The starting design is a nanobody set against the sulfur carrier subunit of molybdopterin synthase.

Target sequence: MIRVLLFANLQEEAGRSELQIEKENITVAELKDIVATEYNVPVLAPIMVAINEEYANEDDTIQSGDVVALIPPVSGG

Starting nanobody: QVQLQESGGGLVQAGGSLRLSCAAAGRTSSIATMGWFRQAPGKEREFVGTMFLPNGATYYADSVKGRFIISRDNAKNTVYLQMNSLKPEDTAVYYCAALSVVISEIKAEEYWGQGTQVTVSS

A model of the two together, with the target as the first chain:
């Protein structure tokens, strides 16, 4: 179980502050795709990702039990 | 908790350049992103560009890509918008904005400056 924390406008678009994803050993890029396609949260805009409170790159891997924060730019809204 | 102050706006001829500054004060350690928006007369406010402060990555609206450059001075907690090859269509009030994030508390808060006018004459 990967916990995905949604901030700012991502939280508003999803209607919730957190997603639980039953995956393991996936990349940041793969996680973004899952969130966009399976949860209908449009994370196609530029996004900063943190894994267990450390900022990560697209190729970094996420394991079961990790907490992943998705941080969008300021949205104006 | 965070105050943003823009400066550097003014009148410039088409084809010219101008550099805007946005100084952050207060509790700046939790700022995750800083960016620029603009609002032209009769139009909605639009995204210009942003920087993710932890890694310095920048992203721009298509209308300014290649002409505008965001940079920063960490020692002064300041982000810059270098505007080159200016067009009359760039005329707007430019706003600095920041997103403060404390991941451990699952909290985010937006902060905005008061805006600075940029006018590009033909």
């Amino acid at each position: 179980m990967i916990r995905v924390l949604l901030f700012a406008n991502l939280q508003e678009e999803a209607g919730r502050s957190e997603l639980q994803i039953e995956k393991e050993n996936i990349t940041v890029a793969e996680l973004k795709d899952i969130v966009a396609t399976e949860y209908n949260v449009p994370v196609l805009a530029p996004i900063m990702v943190a894994i267990n409170e450390e900022y990560a790159n697209e190729d970094d891997t996420i394991q079961s039990g990790d907490v992943v924060a998705l941080i969008p730019p300021v949205s104006g809204g | 908790q965070v105050q943003l102050q823009e400066s550097g706006g003014g009148l410039v001829q088409a084809g010219g350049s101008l550099r805007l500054s946005c100084a952050a004060a207060g509790r700046t350690s939790s700022i995750a992103t800083m960016g620029w928006f603009r609002q032209a007369p009769g139009k909605e406010r639009e995204f210009v560009g942003t920087m993710f402060l932890p890694n310095g990555a920048t992203y721009y609206a298509d209308s300014v890509k290649g002409r505008f450059i965001i940079s920063r001075d960490n020692a002064k907690n300041t982000v810059y918008l270098q505007m080159n090859s200016l067009k009359p269509e760039d005329t707007a009030v430019y706003y600095c904005a920041a997103l403060s994030v404390v991941i451990s508390e699952i909290k985010a808060e937006e902060y905005w400056g008061q805006g600075t006018q940029v006018t590009v004459s033909s």

Residues are numbered sequentially along each chain, not by an antibody scheme, and every mutation belongs to the binder. All structures and binding outcomes described here come from prediction rather than experiment.

The binder's CDR3 lies across a mostly hydrophobic face formed by target L5, F7, A8, A69 and I71, while CDR2 meets target P46 to M48 and Y55. The target's C-terminal tail, from P73 to G76, runs past binder T33, F37, T50, A97, E110 and W112. This design is the first running best.

## Variant 1

What does A32W/A97Y/I103R/E110H do? Binder A32 grazes target Y55 and I71, A97 rests on target V74, I103 covers target E53, A69 and I71, and E110 hydrogen-bonds to target S75.

The variant scores far below the running best, and no reliable binding pose emerges. Crowding by the new rings or charge on a largely nonpolar patch could be responsible, but the mutations cannot be separated.

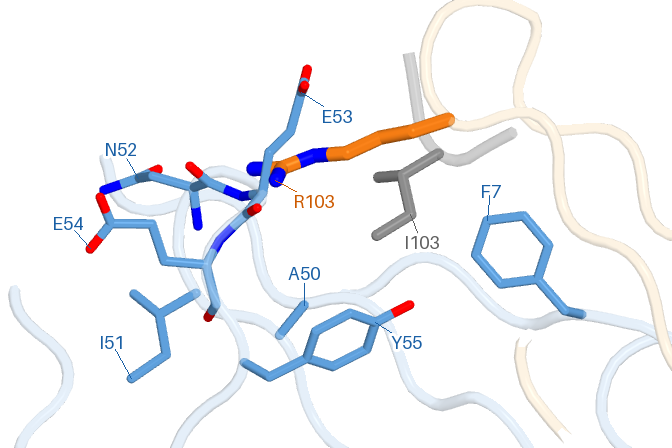
I103R near target F7, E53 and Y55, with the variant overlaid on the earlier pose, the old side chain gray, the new one orange and target residues blue. Dashes in these pictures mark polar contacts in a single prediction; some don't hold up in repeat predictions, and the text doesn't count them.

## Variant 2

How does I106V fare, given that this CDR3 isoleucine lies against target L5 and F7?

It scores level with the running best, which stays in place. The shorter valine keeps target F7 but no longer reaches L5, suggesting that this contact adds little to predicted binding.

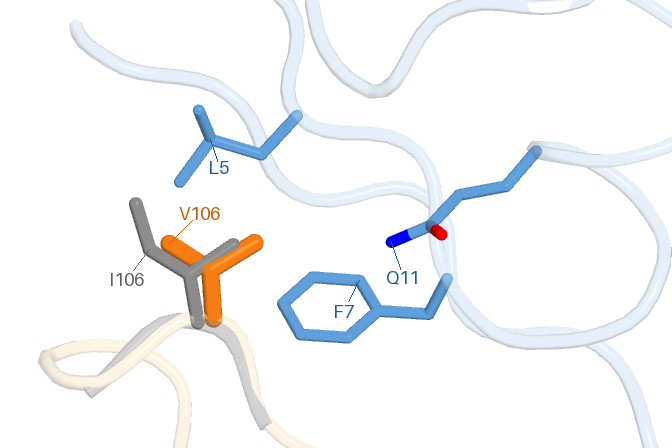
I106V with target L5, F7 and Q11.

## Variant 3

What comes of F52Y/P54F/I106L? In CDR2, F52 sits against target P46, I47, M48 and P73, and P54 against target Y55. Binder I106 touches target L5 and F7.

The score is essentially unchanged. Binder Y52 hydrogen-bonds to the target backbone from P46 to M48, F54 spreads over target M48, Y55 and A56, and L106 keeps the old partners. However, binder positions 33, 50 and 52 all lose target P73, so gains and losses may cancel.

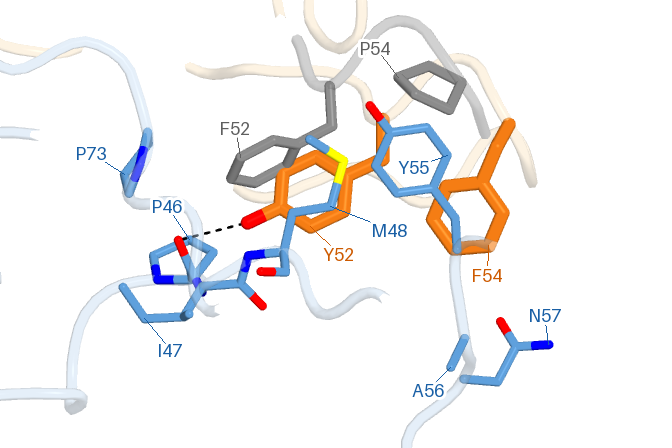
F52Y and P54F with target P46 to M48, Y55 to N57, and P73.

## Variant 4

What happens with L99F, at a CDR3 leucine that leans on target A8?

This variant scores below the running best. The ring keeps target A8 and adds I71, P72 and V74, while binder T33 loses target P73. The extra bulk may nudge the tail out of place, so more contact need not mean better predicted binding.

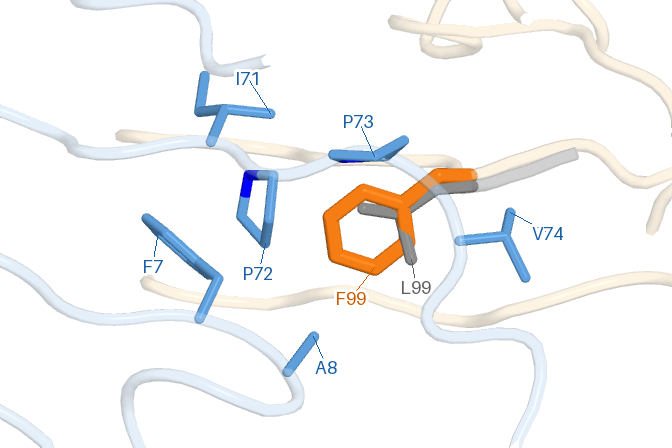
L99F with target F7, A8 and I71 to V74.

## Variant 5

Where does A32M/F52Y/N55D land? Binder A32 brushes target Y55 and I71, F52 spans target P46 to M48 and P73, and N55 just reaches target M48.

It lands below the running best. Binder M32 finds no stable partner, D55 meets target Y55, and Y52 hydrogen-bonds to the backbone of target I71. Positions 33, 50 and 52 again lose target P73, but variant 3 does so without penalty, so that alone cannot explain the drop.

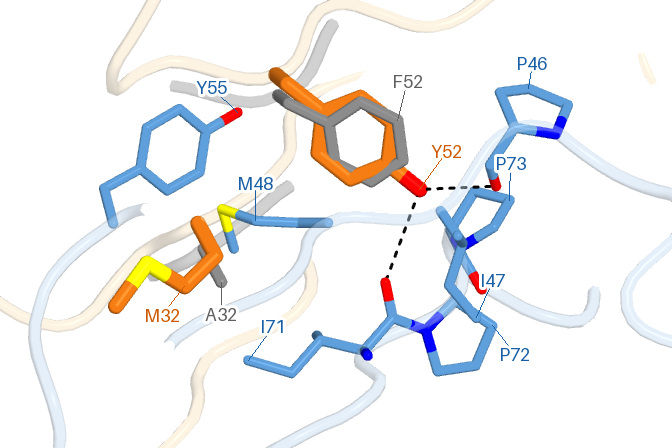
F52Y and A32M with target P46 to M48, Y55 and I71 to P73.

## Variant 6

What is the effect of L99W/S104Y/E110L in CDR3? Binder L99 contacts target A8, S104 skims target E53, and E110 lies on target V74 while hydrogen-bonding to S75.

The score falls far below the running best, and the binder cannot be placed with confidence. Leucine cannot make the glutamate's hydrogen bonds, and tryptophan may aggravate the crowding suspected with L99F.

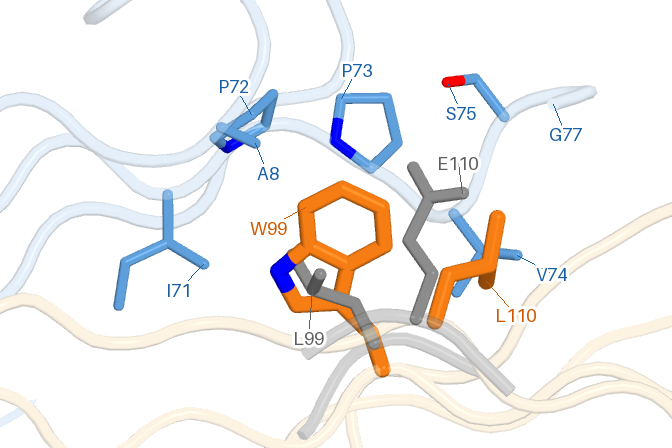
L99W and E110L with target A8, I71 to S75, and G77.

## Variant 7

Does V102R matter, at a CDR3 position with no lasting target contact?

It scores about the same and is not kept. The arginine only brushes target F7, and binder L99 picks up target P72. The position probably faces mostly solvent, where charge is easily accommodated.

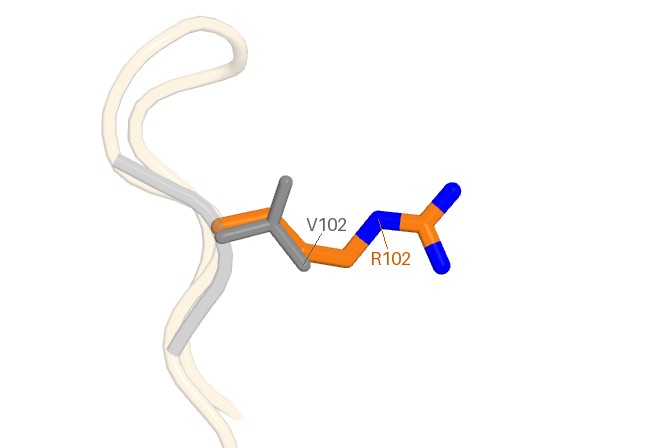
V102R, with no target residue near enough to draw.

## Variant 8

How about F52I/L99D/E110D? Binder F52 covers target P46 to M48 and P73, L99 touches target A8, and E110 hydrogen-bonds to target S75.

Together they score below the running best. Binder I52 retains only target M48, while D99 and D110 both sit against target V74 and the bonds to S75 disappear. Shorter reach and carboxylates beside a hydrophobic valine are plausible costs.

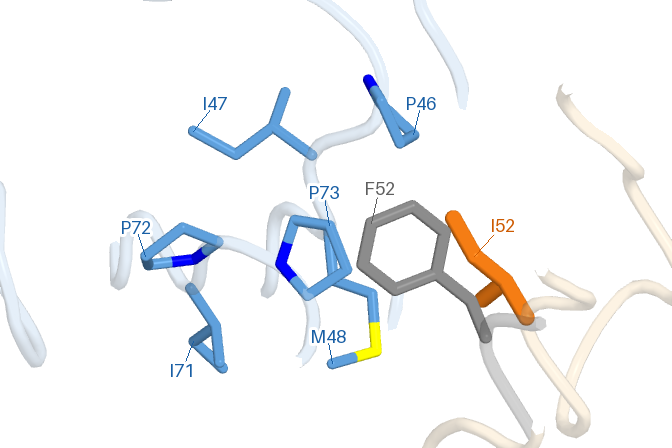
F52I with target P46 to M48 and I71 to P73.

## Variant 9

What follows from T33I/F52H/L99V/I106V? In CDR1, T33 touches target P73, as does binder F52 alongside target P46 to M48. Binder L99 meets target A8, and I106 meets target L5 and F7.

The variant scores on a par with the running best. Binder I33 shifts to target M48, H52 holds target P46 and M48, V99 moves to target V74, and V106 keeps target F7. New contact around M48 may offset the loss of P73.

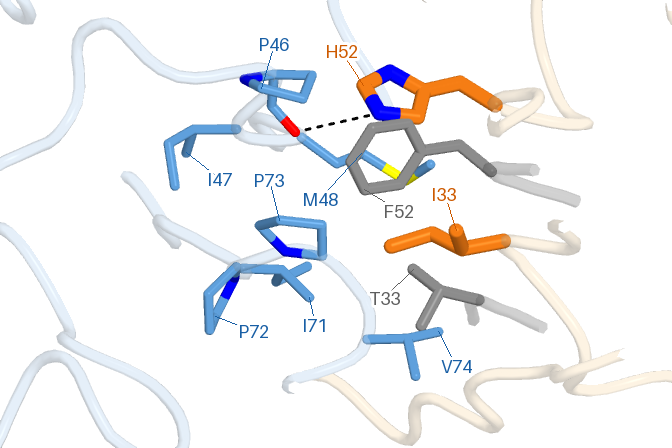
F52H and T33I with target P46 to M48 and I71 to V74.

## Variant 10

How does A32Q/F52Y/I103S perform? Binder A32 lightly touches target Y55 and I71, F52 rests on target P46 to M48 and P73, and I103 on target E53, A69 and I71.

It scores far below the running best, without a dependable pose. Since variant 3 accommodates F52Y, suspicion leans toward the larger residue at 32 or the loss of hydrophobic bulk at 103.

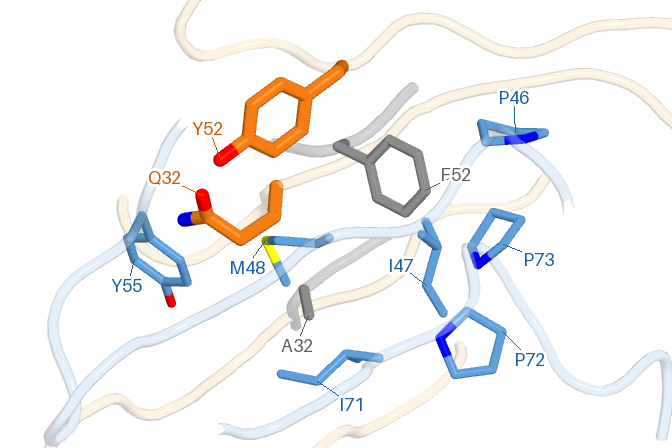
F52Y and A32Q with target P46 to M48, Y55 and I71 to P73.

## Variant 11

What does S104N/A108L/E110W bring? Binder S104 grazes target E53, A108 sits against target F7, and E110 engages target V74 and S75.

The result is a score far below the running best and no trustworthy pose. Leucine may be too large beside target F7, and tryptophan removes the carboxylate that bonds to the tail, though neither is tested alone.

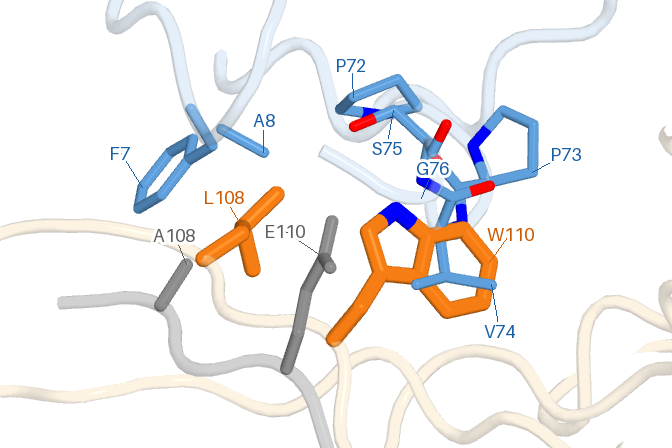
E110W and A108L, overlaid on the earlier pose, with target F7, A8 and P72 to G76.

## Variant 12

What about A32M/T50F/N55D/I103L? Binder A32 skims target Y55 and I71, T50 touches target P73, N55 skims target M48, and I103 covers target E53, A69 and I71.

This combination scores below the running best. Binder M32 and D55 make only slight contact, and F50 adds target P46. Binder L103 trades target A69 and I71 for F7, while V101 also loses target I71. Shape may matter at 103, although A32M/N55D, shared with variant 5, could equally be the cost.

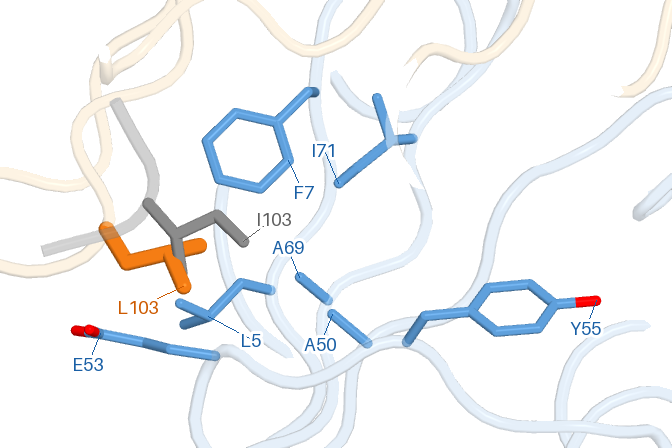
I103L with target L5, F7, A50, E53, Y55, A69 and I71.

## Variant 13

What changes with A98M, where the CDR3 alanine scarcely reaches target V74?

The score holds steady, and so does the running best. Methionine is just as marginal a contact. Binder E110 loses its hydrogen bonds to target S75, perhaps compensated by new ones from binder T33 to the target V74 backbone and from binder N55 to target Y55.

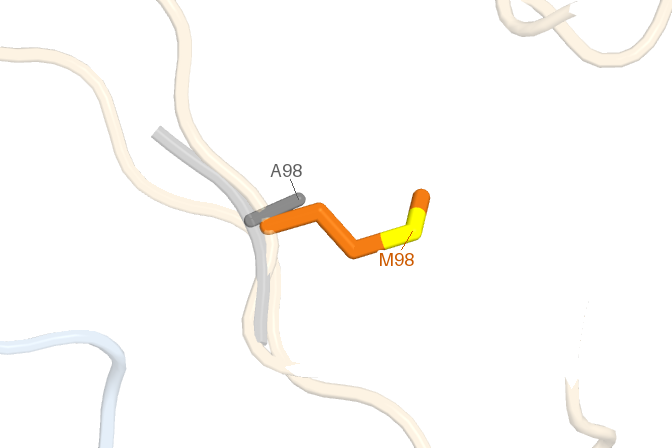
A98M, with no target residue within drawing range.

## Variant 14

How does P54A/S104R/A108S compare? Binder P54 lies against target Y55, S104 brushes target E53, and A108 touches target F7.

It scores above the running best and takes its place. Binder A54 keeps target Y55, R104 forms a salt bridge with target E53, and S108 adds a hydrogen bond to the target A8 backbone while staying on F7. Binder F52 and L99 also gain target P72, and T33 bonds to the target V74 backbone. Well-matched polar partners probably help, though no mutation can take sole credit.

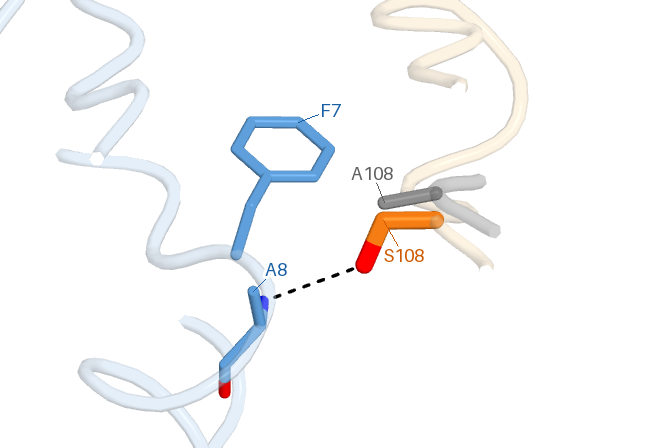
A108S with target F7 and A8.

## Variant 15

What does F52Y/A54L/R104H/E110Y do to this design? Binder F52 contacts target P46 to M48, P72 and P73, and A54 contacts target Y55. Binder R104 pairs with target E53, and E110 bonds to target S75.

The variant scores below the running best. Binder Y52 adds hydrogen bonds to the target backbone and L54 keeps target Y55. However, H104 hardly reaches target E53, and Y110 lies on target A8 and V74 without bonding to S75. The lost polar links likely outweigh the new ones.

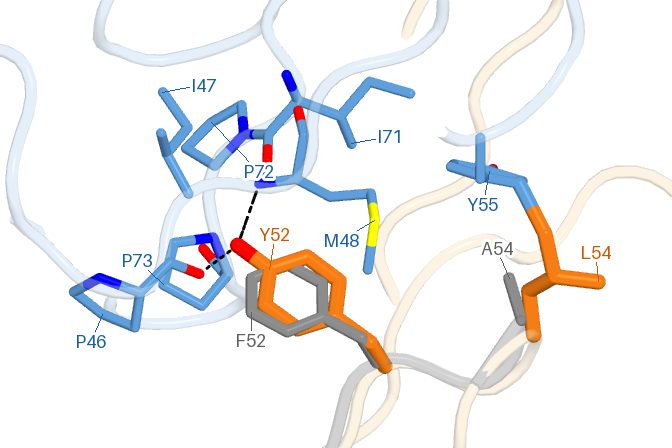
F52Y and A54L with target P46 to M48, Y55 and I71 to P73.

## Variant 16

What is the result of T33N? This CDR1 threonine touches target P73 and hydrogen-bonds to the backbone of target V74.

The variant scores above the running best and is carried forward. Asparagine keeps both interactions and adds a hydrogen bond to the backbone of target P72. Its amide can both donate and accept, which seems to suit the tail's exposed backbone.

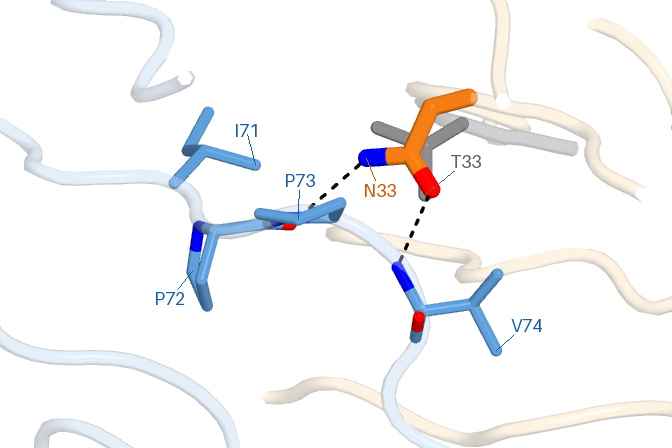
T33N with target I71 to V74.

## Variant 17

Where does N33I/R104S/S108A lead? Binder N33 bonds to the backbone of target P72 and V74, R104 pairs with target E53, and S108 bonds to the backbone of target A8.

It scores far below the running best. Those polar links all vanish: binder I33 rests on target M48 and P73, S104 merely grazes target E53, and A108 grazes target F7. Binder F52 also loses target P72 and P73. This supports the links' joint value without ranking them.

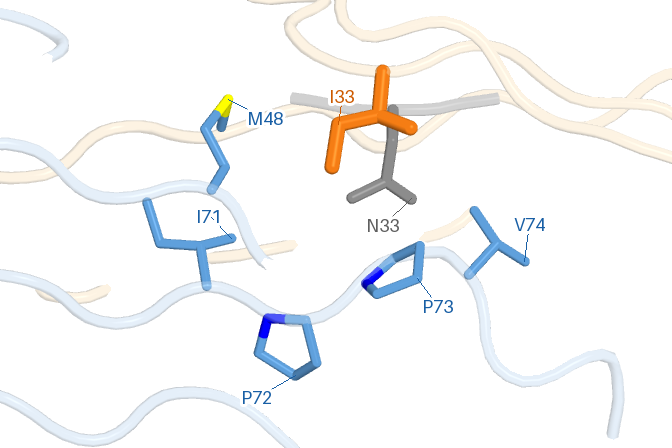
N33I with target M48 and I71 to V74.

## Variant 18

How does T50V/S100D/V102R/I106E turn out? Binder T50 touches target P73, S100 has no stable partner, V102 brushes target F7, and I106 lies on target L5 and F7.

Scoring above the running best, it replaces that design. Binder V50 keeps target P73, D100 makes no steady contact, and R102 still only brushes target F7. Binder E106 retains target L5 and forms a salt bridge with target R3, despite the like charge of target E18 nearby. That bridge may explain the gain, even as binder I103 loses target F7 and I71, but I106E is never tested alone.

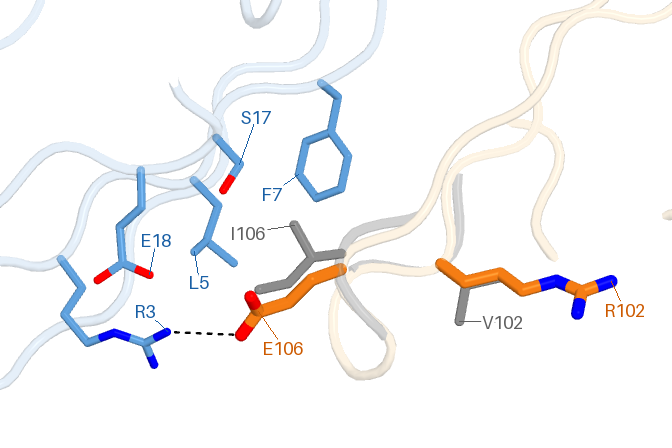
I106E and V102R with target R3, L5, F7, S17 and E18.

## Variant 19

What happens with A98F/L99W/R102M/I103N? Binder A98 skims target V74, L99 contacts target A8, P72 and V74, R102 skims target F7, and I103 rests on target E53 and A69.

The variant scores far below the running best, and its pose is too uncertain to interpret. Oversizing position 99 and making 103 polar both echo earlier losses and are the likelier causes.

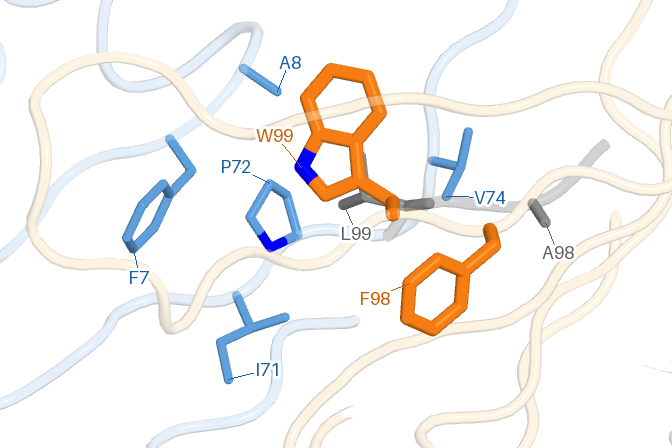
L99W and A98F with target F7, A8, I71, P72 and V74.

## The final design and its target

The overall best is variant 18, which carries T33N/T50V/P54A/S100D/V102R/S104R/I106E/A108S. It scores far above the starting design, and its interface is predicted with confidence.

Final nanobody: QVQLQESGGGLVQAGGSLRLSCAAAGRTSSIANMGWFRQAPGKEREFVGVMFLANGATYYADSVKGRFIISRDNAKNTVYLQMNSLKPEDTAVYYCAALDVRIREEKSEEYWGQGTQVTVSS

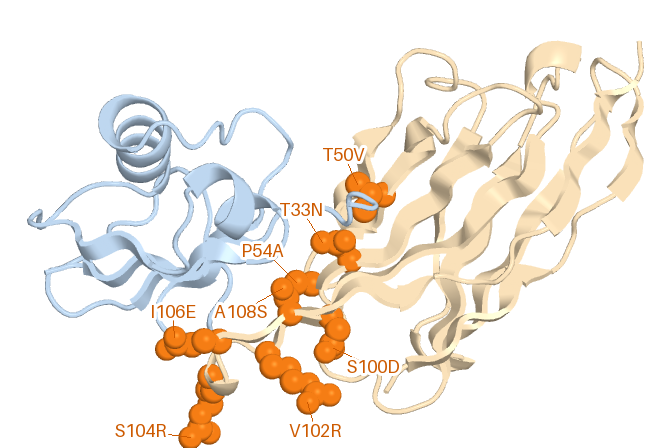
The final complex, with the target pale blue, the binder pale orange and side chains that differ from the start as orange spheres.

The predictions favor a hydrophobic center with well-placed polar partners around it. Binder L99, V101 and I103 supply medium-sized aliphatic side chains for target F7, A8, A69 and I71. A ring at binder 52 covers target P46 and M48, while binder F37, V50, A97 and W112 line the tail.

For polar contacts, they favor asparagine at binder 33, the one gain isolated by a single mutation, and glutamate at 110 to hydrogen-bond with the tail. With less direct evidence, they favor serine at 108 for the target A8 backbone, glutamate at 106 facing target R3, and arginine at 104 beside target E53, although that last pair is modelled only as a close contact in the final complex.

They disfavor a large ring at binder 99. Every variant that enlarges 32 or replaces I103 or E110 also scores lower, though always with other mutations present. Positions 98 and 102 appear tolerant, and adding bulk just to touch more of the target brings no predicted benefit.